# Fitting a two-helix minibinder to a polysaccharide deacetylase

The binder covered a mostly helical patch on a polysaccharide deacetylase family protein from Actinomycetota. Along this surface, a glycine sat among proline, leucine and valine side chains, with acidic and basic residues around them. The binder, 63 residues long, laid two helices against it.

Target sequence: MPSYQQQLASSQARARFPGRETAGNKGVVLTFDDGPDPDSTPAVLDALDQSSIAAVFFLVGEQLLRNQALGREIAMRGHEVALHGFEHFHHADEPSFRARDDLPKGLGALEVACGVRPTRYRPPYGVFGEGSWEACAKLELEPVYWSAWGLDWEDIHAERIAELVARDLEPGAIVLLHDSPRYAPRASAAPTAAAIPLIAEATREKGLDFTGLP

Starting binder: MRSRRERLENIIEVMKEDVQEIIEEIKKLMKKGGEENPKEIKRLIKELEEKLRIIELLEKMLQ

In silico complex, binder last:
């Protein structure tokens, strides 16, 4: 079985299906995949508020339909709501039509639940297939990757997550984190929530601050 | 950029195309003898129901 990290899109795959890897400005963008999760997303939201950070949440449509009020809370707190498909699966492992059909279903769920218009998409693991690439374009969604990460799909402490993020901080960094453990081999997202103030401190000590996606 | 109404209509249209494709696949499986593919037919029916439910909700948003 490939590890979680081995399932992430390679640089070659991202060259084939290009998308936004940086914000292209002087800010740092925190992004969170896999929510909303009633067991963990609230702690992430509280930590973002306490650190004065507005972030981007790539939401899974089926989880959003089960937790619609929490999805609206993300938007009401000033964060961007974006699409992470309807189901969380690796598009390279499935027929092209399944990945293609997943995007409009997920986008429909976001419109129903949140009443906002998502314009950005990140596929599970960052992996497009031909079908999901075509659907992404047809639905006028911007593909978004990352340029920094916290390795927070692993059972590691908040301090380690923050250290890993800090290694790759540059102006315009898009940081990959997760507000849910649901699709990862870790037991809890609490370390991610605890890492947020540490990431805020490290970022601001470098003379950078947080923005949304342009 | 498209208006919100135009974007909702586009989502609905794409999903309706998906629904038609699912219906055609079910027809093909029934023609081959549905007893050979009962799990796949059940899966496709469930997917159809989910898509139709979302389409209905989106259409209500258009008034």
């Amino acid at each position: 079985m490939p590890s979680y990290q081995q399932q992430l899109a390679s640089s070659q795959a991202r060259a084939r299906f290009p998308g936004r890897e940086t914000a292209g400005n002087k800010g740092v963008v925190l992004t969170f995949d896999d929510g909303p999760d009633p067991d963990s997303t609230p702690a992430v939201l509280d930590a973002l508020d306490q650190s004065s950070i507005a972030a981007v949440f790539f939401l899974v449509g089926e989880q959003l339909l089960r937790n619609q009020a929490l999805g609206r809370e993300i938007a009401m707190r000033g964060h961007e709501v974006a699409l992470h498909g309807f189901e969380h699966f690796h598009h390279a492992d499935e027929p092209s039509f399944r990945a293609r059909d997943d995007l409009p279903k997920g986008l429909g769920a976001l419109e129903v639940a949140c009443g906002v218009r998502p314009t950005r998409y990140r596929p599970p693991y960052g992996v497009f297939g031909e079908g999901s690439w075509e659907a992404c374009a047809k639905l006028e969604l911007e593909p978004v990757y990352w340029s920094a990460w916290g390795l927070d799909w692993e059972d590691i402490h908040a301090e380690r997550i923050a250290e890993l993020v800090a290694r790759d901080l540059e102006p315009g960094a898009i940081v990959l984190l997760h507000d849910s453990p649901r699709y990862a081999p870790r037991a809890s997202a609490a370390p991610t929530a605890a890492a947020i103030p540490l990431i805020a401190e490290a970022t601001r000590e470098k003379g950078l601050d947080f923005t949304g996606l342009p | 950029m498209r208006s919100r109404r135009e974007r909702l209509e586009n989502i609905i249209e794409v999903m309706k195309e998906d629904v038609q494709e699912i219906i055609e696949e079910i027809k093909k499986l029934m023609k081959k003898g549905g007893e050979e593919n009962p799990k796949e037919i059940k899966r496709l029916i469930k997917e159809l129901e989910e898509k139709l439910r979302i389409i209905e909700l989106l259409e209500k948003m258009l008034q």

A script chose the swaps, applying each trial to the running best and comparing the two. All structures and outcomes here came from computer predictions, and none was measured in a lab. Swapped residues always belong to the binder, and the partners they touch belong to the target.

## Trial 1: Arg2→Tyr

Arg2, in the binder's opening loop, formed a salt bridge with the target's Glu140. Swapping it for tyrosine brought a predicted loss. The variant could not be placed reliably on the target, suggesting that the starting interface depended on that charge pair.

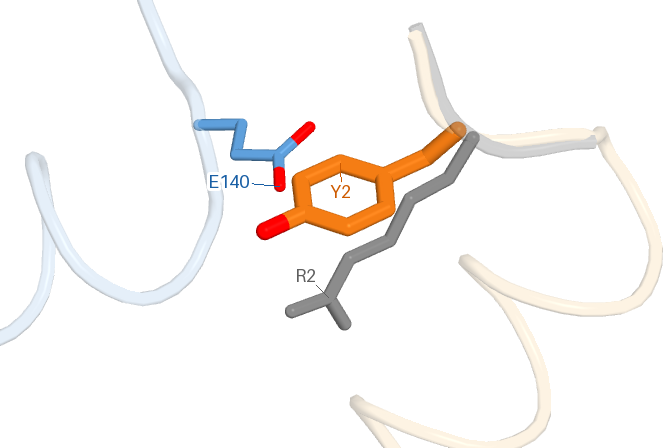
Arg2→Tyr is overlaid on the earlier pose near Glu140, with the old side chain gray, the new one orange and the target's residues blue. The close-ups each come from a single predicted structure, whose polar contacts are dashed; only those that persist from model to model count as bonds in the text.

## Trial 2: Arg2→Lys and Ile54→Val

Arg2 paired with Glu140, while Ile54, in the second helix, rested against the target's Lys105 and Gly108. The variant ranked worse. Both swaps were conservative, but no dependable binding geometry emerged to show which mattered.

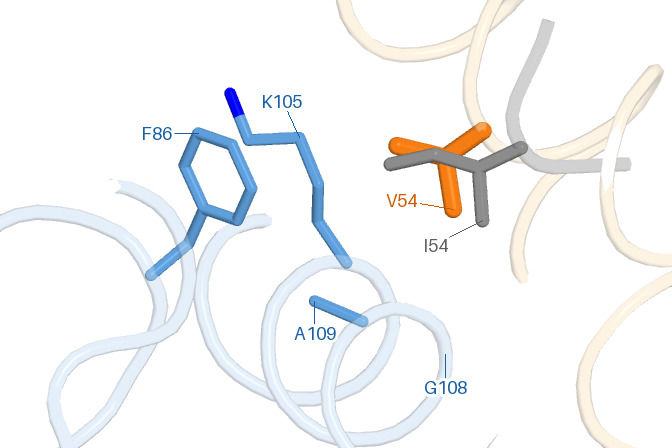
Ile54→Val is shown with the target's Phe86, Lys105, Gly108 and Ala109.

## Trial 3: Arg4→Asn and Glu17→Tyr

In the first helix, Arg4 bridged to the target's Glu111 and touched Gly115, and Glu17 bridged to Lys138. The double swap underperformed in silico. Its placement was uncertain, perhaps because two complementary charges disappeared at once.

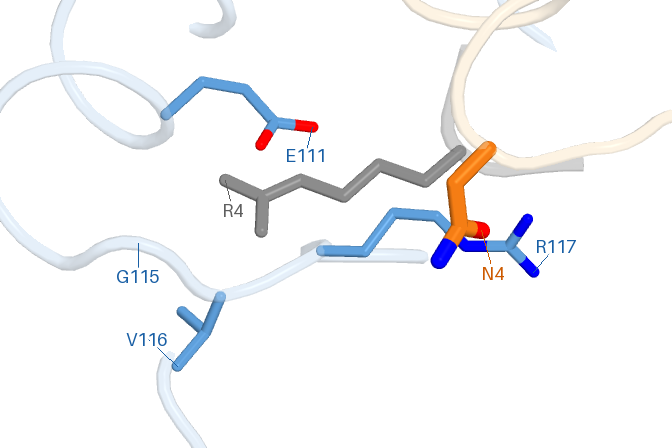
Arg4→Asn is overlaid on the earlier pose beside the target's Glu111, Gly115 and Arg117.

## Trial 4: Met1→Lys and Arg4→Leu

Met1 had no lasting partner, whereas Arg4 contacted Glu111 and Gly115. Together, the swaps were predicted to be damaging, and the complex had no trustworthy arrangement. Leucine cannot form arginine's salt bridge, a plausible cause, though neither swap was tested alone.

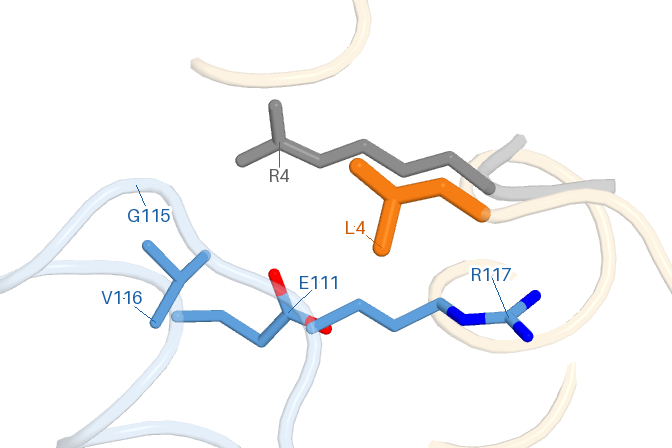
Arg4→Leu is superimposed on the earlier pose near the target's Glu111, Gly115 and Arg117.

## Trial 5: Ile11→His and Asp18→Leu

Along the first helix, Ile11 lay against the target's Leu107 and Glu111, and Asp18 touched the similarly charged Asp101. The result was a predicted loss, leaving the starting design as the running best. No reliable contacts could be read, but putting polar histidine at a packing position may have outweighed any relief from removing the acid.

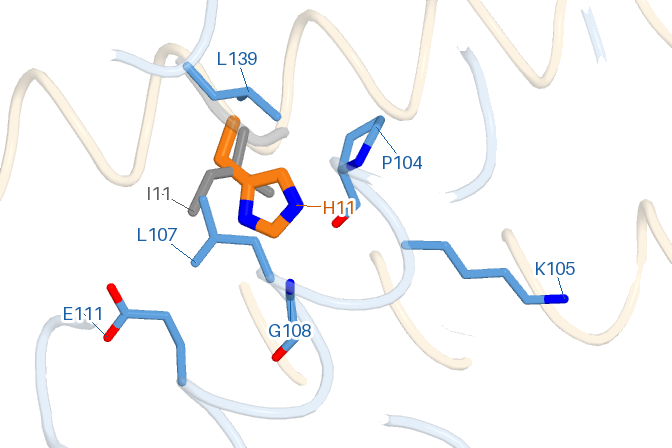
Ile11→His is overlaid on the earlier pose among the target's Pro104, Leu107, Gly108 and Glu111.

## Trial 6: Lys51→Ser

Lys51, in the second helix, made a hydrogen bond to the backbone of the target's Asp101. Serine produced a large predicted gain, and this variant became the running best.

Ser51 only grazed the target's Lys105. Elsewhere, binder Arg7 and Glu47 gained salt bridges to Glu111 and Arg98, respectively, while binder Arg4 lost its bridge to Glu111. Removing a long, positive side chain near Lys105 probably eased crowding or repulsion and let the helices settle differently.

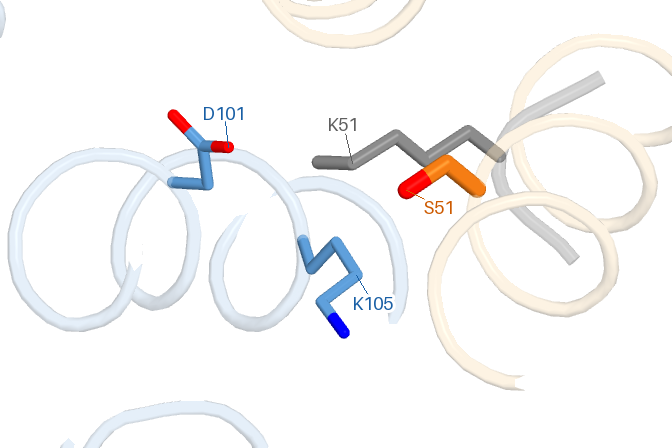
Lys51→Ser appears beside the target's Asp101 and Lys105.

## Trial 7: Arg7→Pro and Glu50→Arg

Arg7 bridged to Glu111 and leaned on Arg117. In the second helix, Glu50 paired with Lys105, close to the target's acidic Glu62 and Glu87. This variant ranked far worse.

Arg50 formed salt bridges with both acids, but Pro7 hardly reached Arg117. Proline lacks the backbone hydrogen that helices use for bonding, so it may have disturbed the first helix, although the charge reversal could also have contributed.

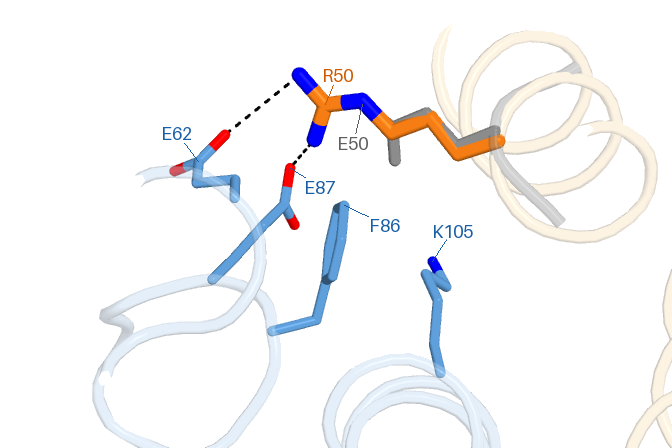
Glu50→Arg is shown among the target's Glu62, Phe86, Glu87 and Lys105.

## Trial 8: Ile22→Glu and Met61→Tyr

Ile22, in the first helix, brushed Asp101, and Met61, near the end of the second, lay across Glu111 and Val112. A large predicted loss followed.

Glu22 put a negative charge beside Asp101. Tyr61 stayed against Val112 and hydrogen-bonded to its backbone, but no longer touched Glu111. Repulsion, a poorly fitting ring or both could have been responsible.

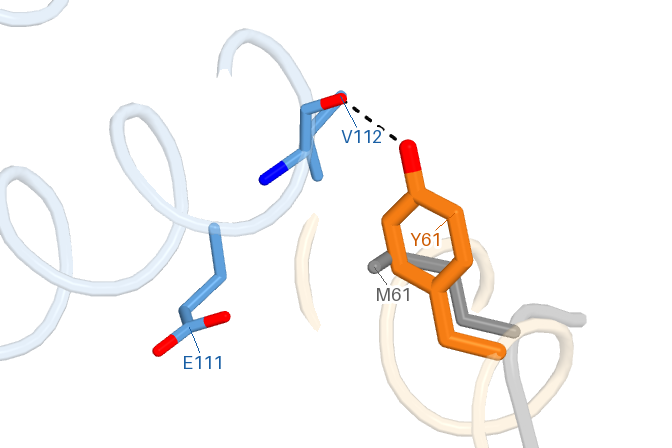
Met61→Tyr is drawn with the target's Glu111 and Val112.

## Trial 9: Leu58→Asp

Leu58, in the second helix, covered the target's Gly108 and Val112. Aspartate was predicted to be severely damaging. It kept the glycine contact but lost the valine, and likely paid a price for holding a charge against a nonpolar surface, away from water.

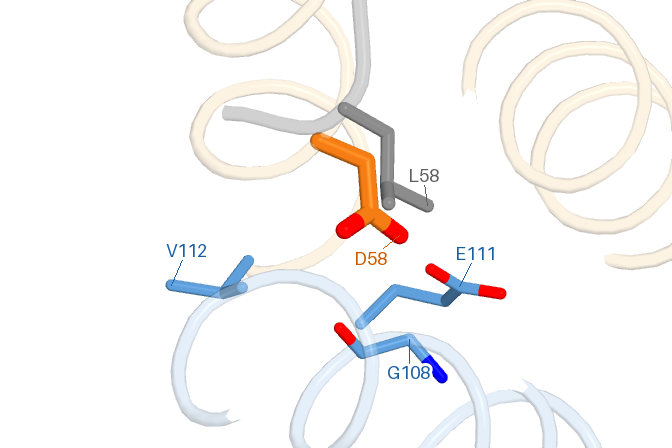
Leu58→Asp appears with the target's Gly108, Glu111 and Val112.

## Trial 10: Leu8→Ile and Ile54→Val

Leu8, in the first helix, touched Glu111, while Ile54 now contacted the target's Leu65, Phe86, Lys105 and Gly108. The pair outperformed the running best in silico, and both swaps were carried forward.

Ile8 still met Glu111, and the smaller Val54 retained Phe86 and Gly108. These contacts did not explain the gain. Val54 had also appeared in the losing second trial, so its partner swap or the surrounding design apparently mattered.

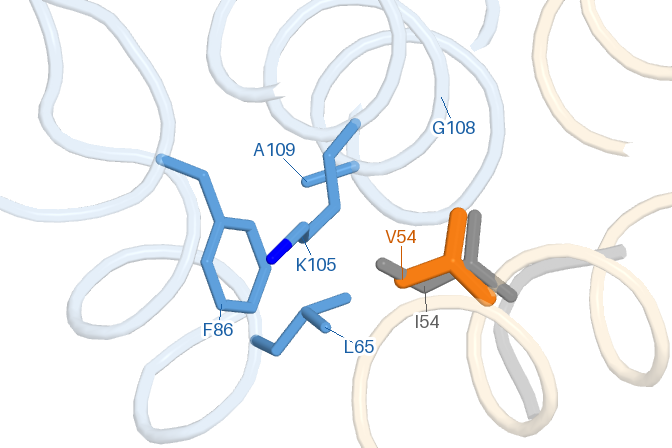
Ile54→Val is shown among the target's Leu65, Phe86, Lys105 and Gly108.

## Trial 11: Met15→Leu and Asp18→Ala

Met15, midway along the first helix, sat against Pro104 and Lys105. Asp18 bridged to Arg100 but also pressed against the acidic Asp101. The variant ranked better and became the running best.

Leu15 kept both partners, and Ala18 touched Asp101 without a competing charge. Binder Ile11 also gained contact with Pro104 and Gly108, and binder Val14 with Leu139. Less repulsion and closer packing may have repaid the lost salt bridge, though the two swaps' contributions could not be separated.

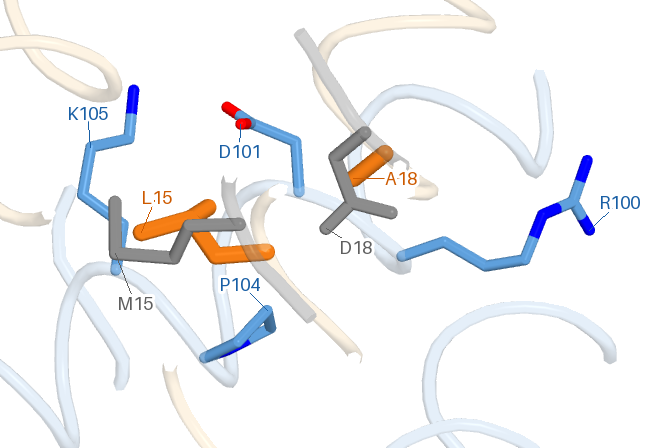
Met15→Leu and Asp18→Ala are drawn with the target's Arg100, Asp101, Pro104 and Lys105.

## Trial 12: Arg2→Tyr and Ser3→Thr

In the opening loop, Arg2 still paired with Glu140, and Ser3 skimmed Arg117. The swaps were predicted to be tolerated, with no real change in rank, and were not kept. Neither new residue held a steady contact. Tyr2 had hurt the starting design, so the revised interface perhaps relied less on this loop.

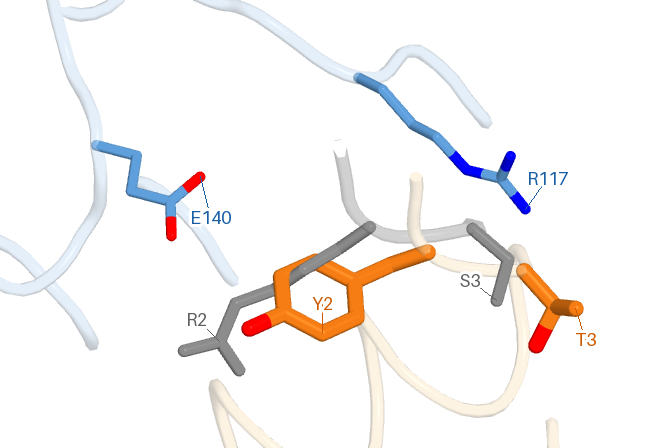
Arg2→Tyr and Ser3→Thr appear with the target's Arg117 and Glu140.

## Trial 13: Met1→Arg and Arg7→Leu

Met1 made glancing contact with the target's Arg117, and Arg7 lay against it despite their shared positive charge. The variant ranked about level, so the running best stood.

Arg1 found no stable partner, while Leu7 touched Arg117 and made a backbone hydrogen bond with it. Removing the like-charge pairing brought no evident benefit, possibly because water already screened it.

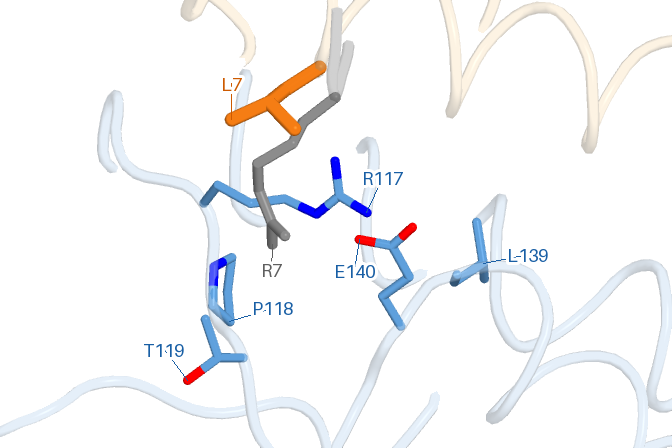
Arg7→Leu is shown near the target's Arg117, Pro118, Leu139 and Glu140.

## Trial 14: Arg2→Tyr and Val14→Met

Arg2 bridged to Glu140, and Val14, in the first helix, nestled against Pro104 and Leu139. This combination underperformed in silico.

Tyr2 had no lasting contact. Met14 additionally reached Lys138, but binder Glu17 lost its salt bridge to that lysine, and binder Glu21 and Ile22 came away from Phe97. Since Tyr2 had been tolerated in trial 12, crowding by the longer methionine was the likelier cause, though it was not isolated.

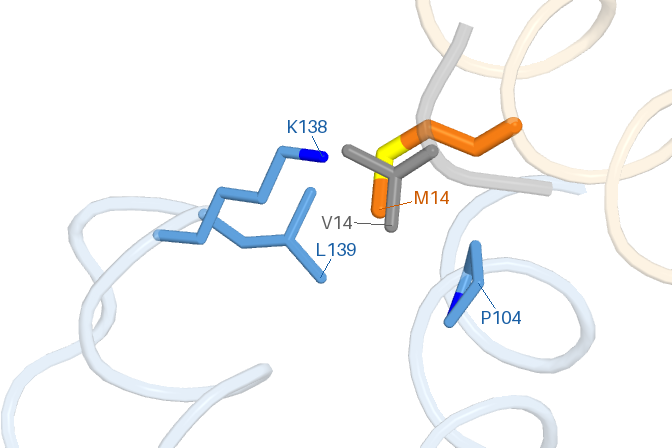
Val14→Met is drawn beside the target's Pro104, Lys138 and Leu139.

## Trial 15: Ala18→Lys and Glu21→Arg

Ala18 touched Asp101, while Glu21, a helical turn away, rested on Phe97 and paired with Arg100. The predicted loss was large.

Both new residues engaged Asp101, Lys18 by a hydrogen bond to its backbone and Arg21 by a salt bridge. However, Lys18 also approached the target's Lys105, and Arg21 its Arg100. Repulsion from those basic neighbours may have overwhelmed the attraction.

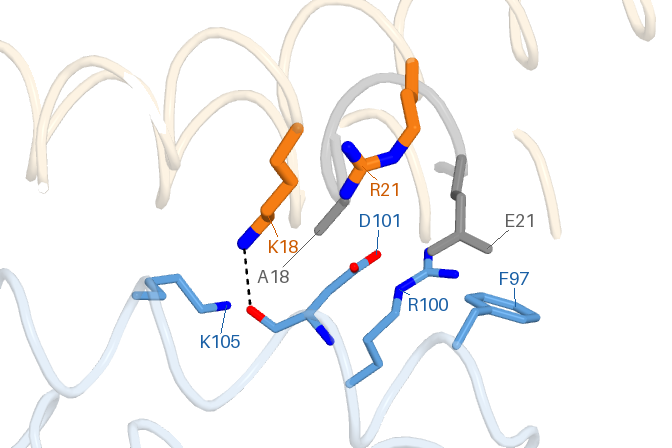
Ala18→Lys and Glu21→Arg appear among the target's Phe97, Arg100, Asp101 and Lys105.

## Trial 16: Arg2→Leu and Arg7→Tyr

Arg2 contacted Glu140, and Arg7 lay alongside Arg117. Replacing both left the ranking essentially unchanged, and the swaps were not adopted. Leu2 made a backbone hydrogen bond with Arg117, and Tyr7 leaned on the same residue, again suggesting an accommodating end of the interface.

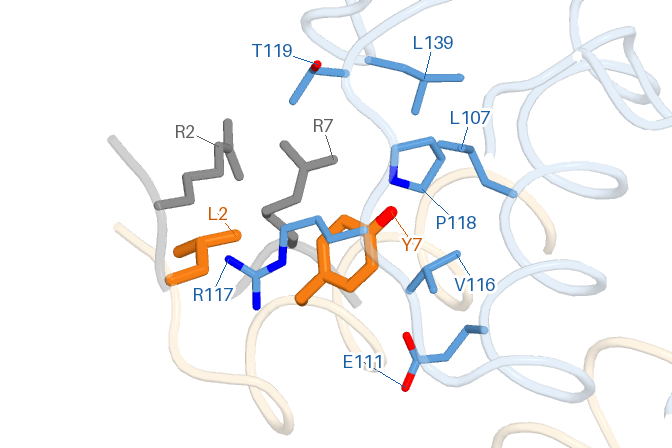
Arg7→Tyr and Arg2→Leu are shown with the target's Leu107, Glu111, Arg117 and Leu139.

## Trial 17: Glu50→Asp and Leu58→Phe

Glu50 bridged to Lys105 and touched Phe86, near the target's Glu62, while Leu58 covered Gly108 and Val112. The variant ranked far worse and could not be positioned with confidence. The shorter acid may have fallen short of Lys105, or the bulky ring may have held the helices apart.

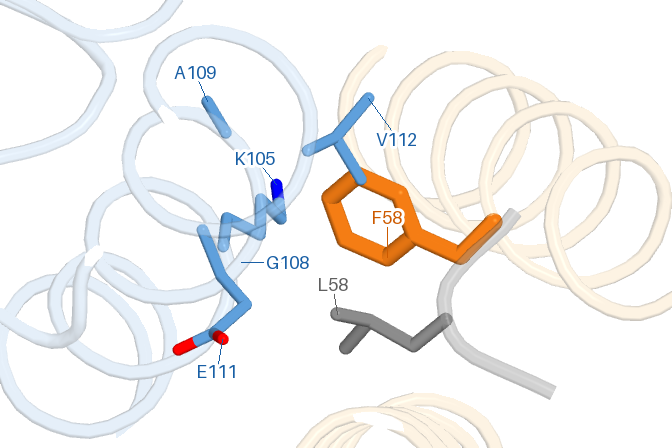
Leu58→Phe is drawn with the target's Lys105, Gly108, Glu111 and Val112.

## The resulting design

The overall best came from trial 11 and carried Leu8→Ile, Met15→Leu, Asp18→Ala, Lys51→Ser and Ile54→Val. It ranked far better than the start, with a confidently predicted interface.

Final binder: MRSRRERIENIIEVLKEAVQEIIEEIKKLMKKGGEENPKEIKRLIKELEESLRVIELLEKMLQ

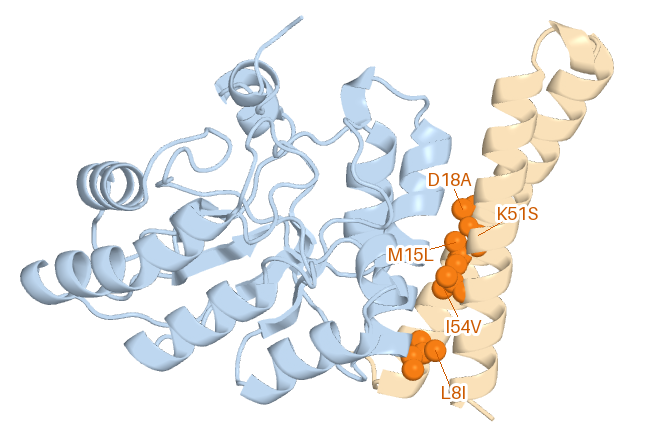
The whole final complex shows the target in pale blue and the binder in pale orange, with side chains that differ from the start as orange spheres.

## What this target wants from a binder

The predictions favored aliphatic side chains over the target helix running through Pro104, Gly108 and Val112. Binder Ile8, Ile11, Val14 and Leu15 supplied them from one helix, and Val54, Leu57, Leu58 and Met61 from the other. Around this core, binder Glu17, Glu21, Glu47 and Glu50 paired with the target's Lys138, Arg100, Arg98 and Lys105, respectively, and binder Arg4 with Glu111.

Near the target's Asp101 and Lys105, the predictions preferred small, uncharged residues: most clearly serine at binder position 51, and alanine at 18 as part of a pair. Binder positions 1 to 3 and 7 accepted several replacements once the interface had improved.

The clearest things to avoid were aspartate at binder position 58 and lysine at 51. With less certainty, because the swaps came in pairs, the predictions also disfavored proline in the first helix, positive charges at 18 and 21, an acid at 22, and bulkier side chains at 14, 58 and 61.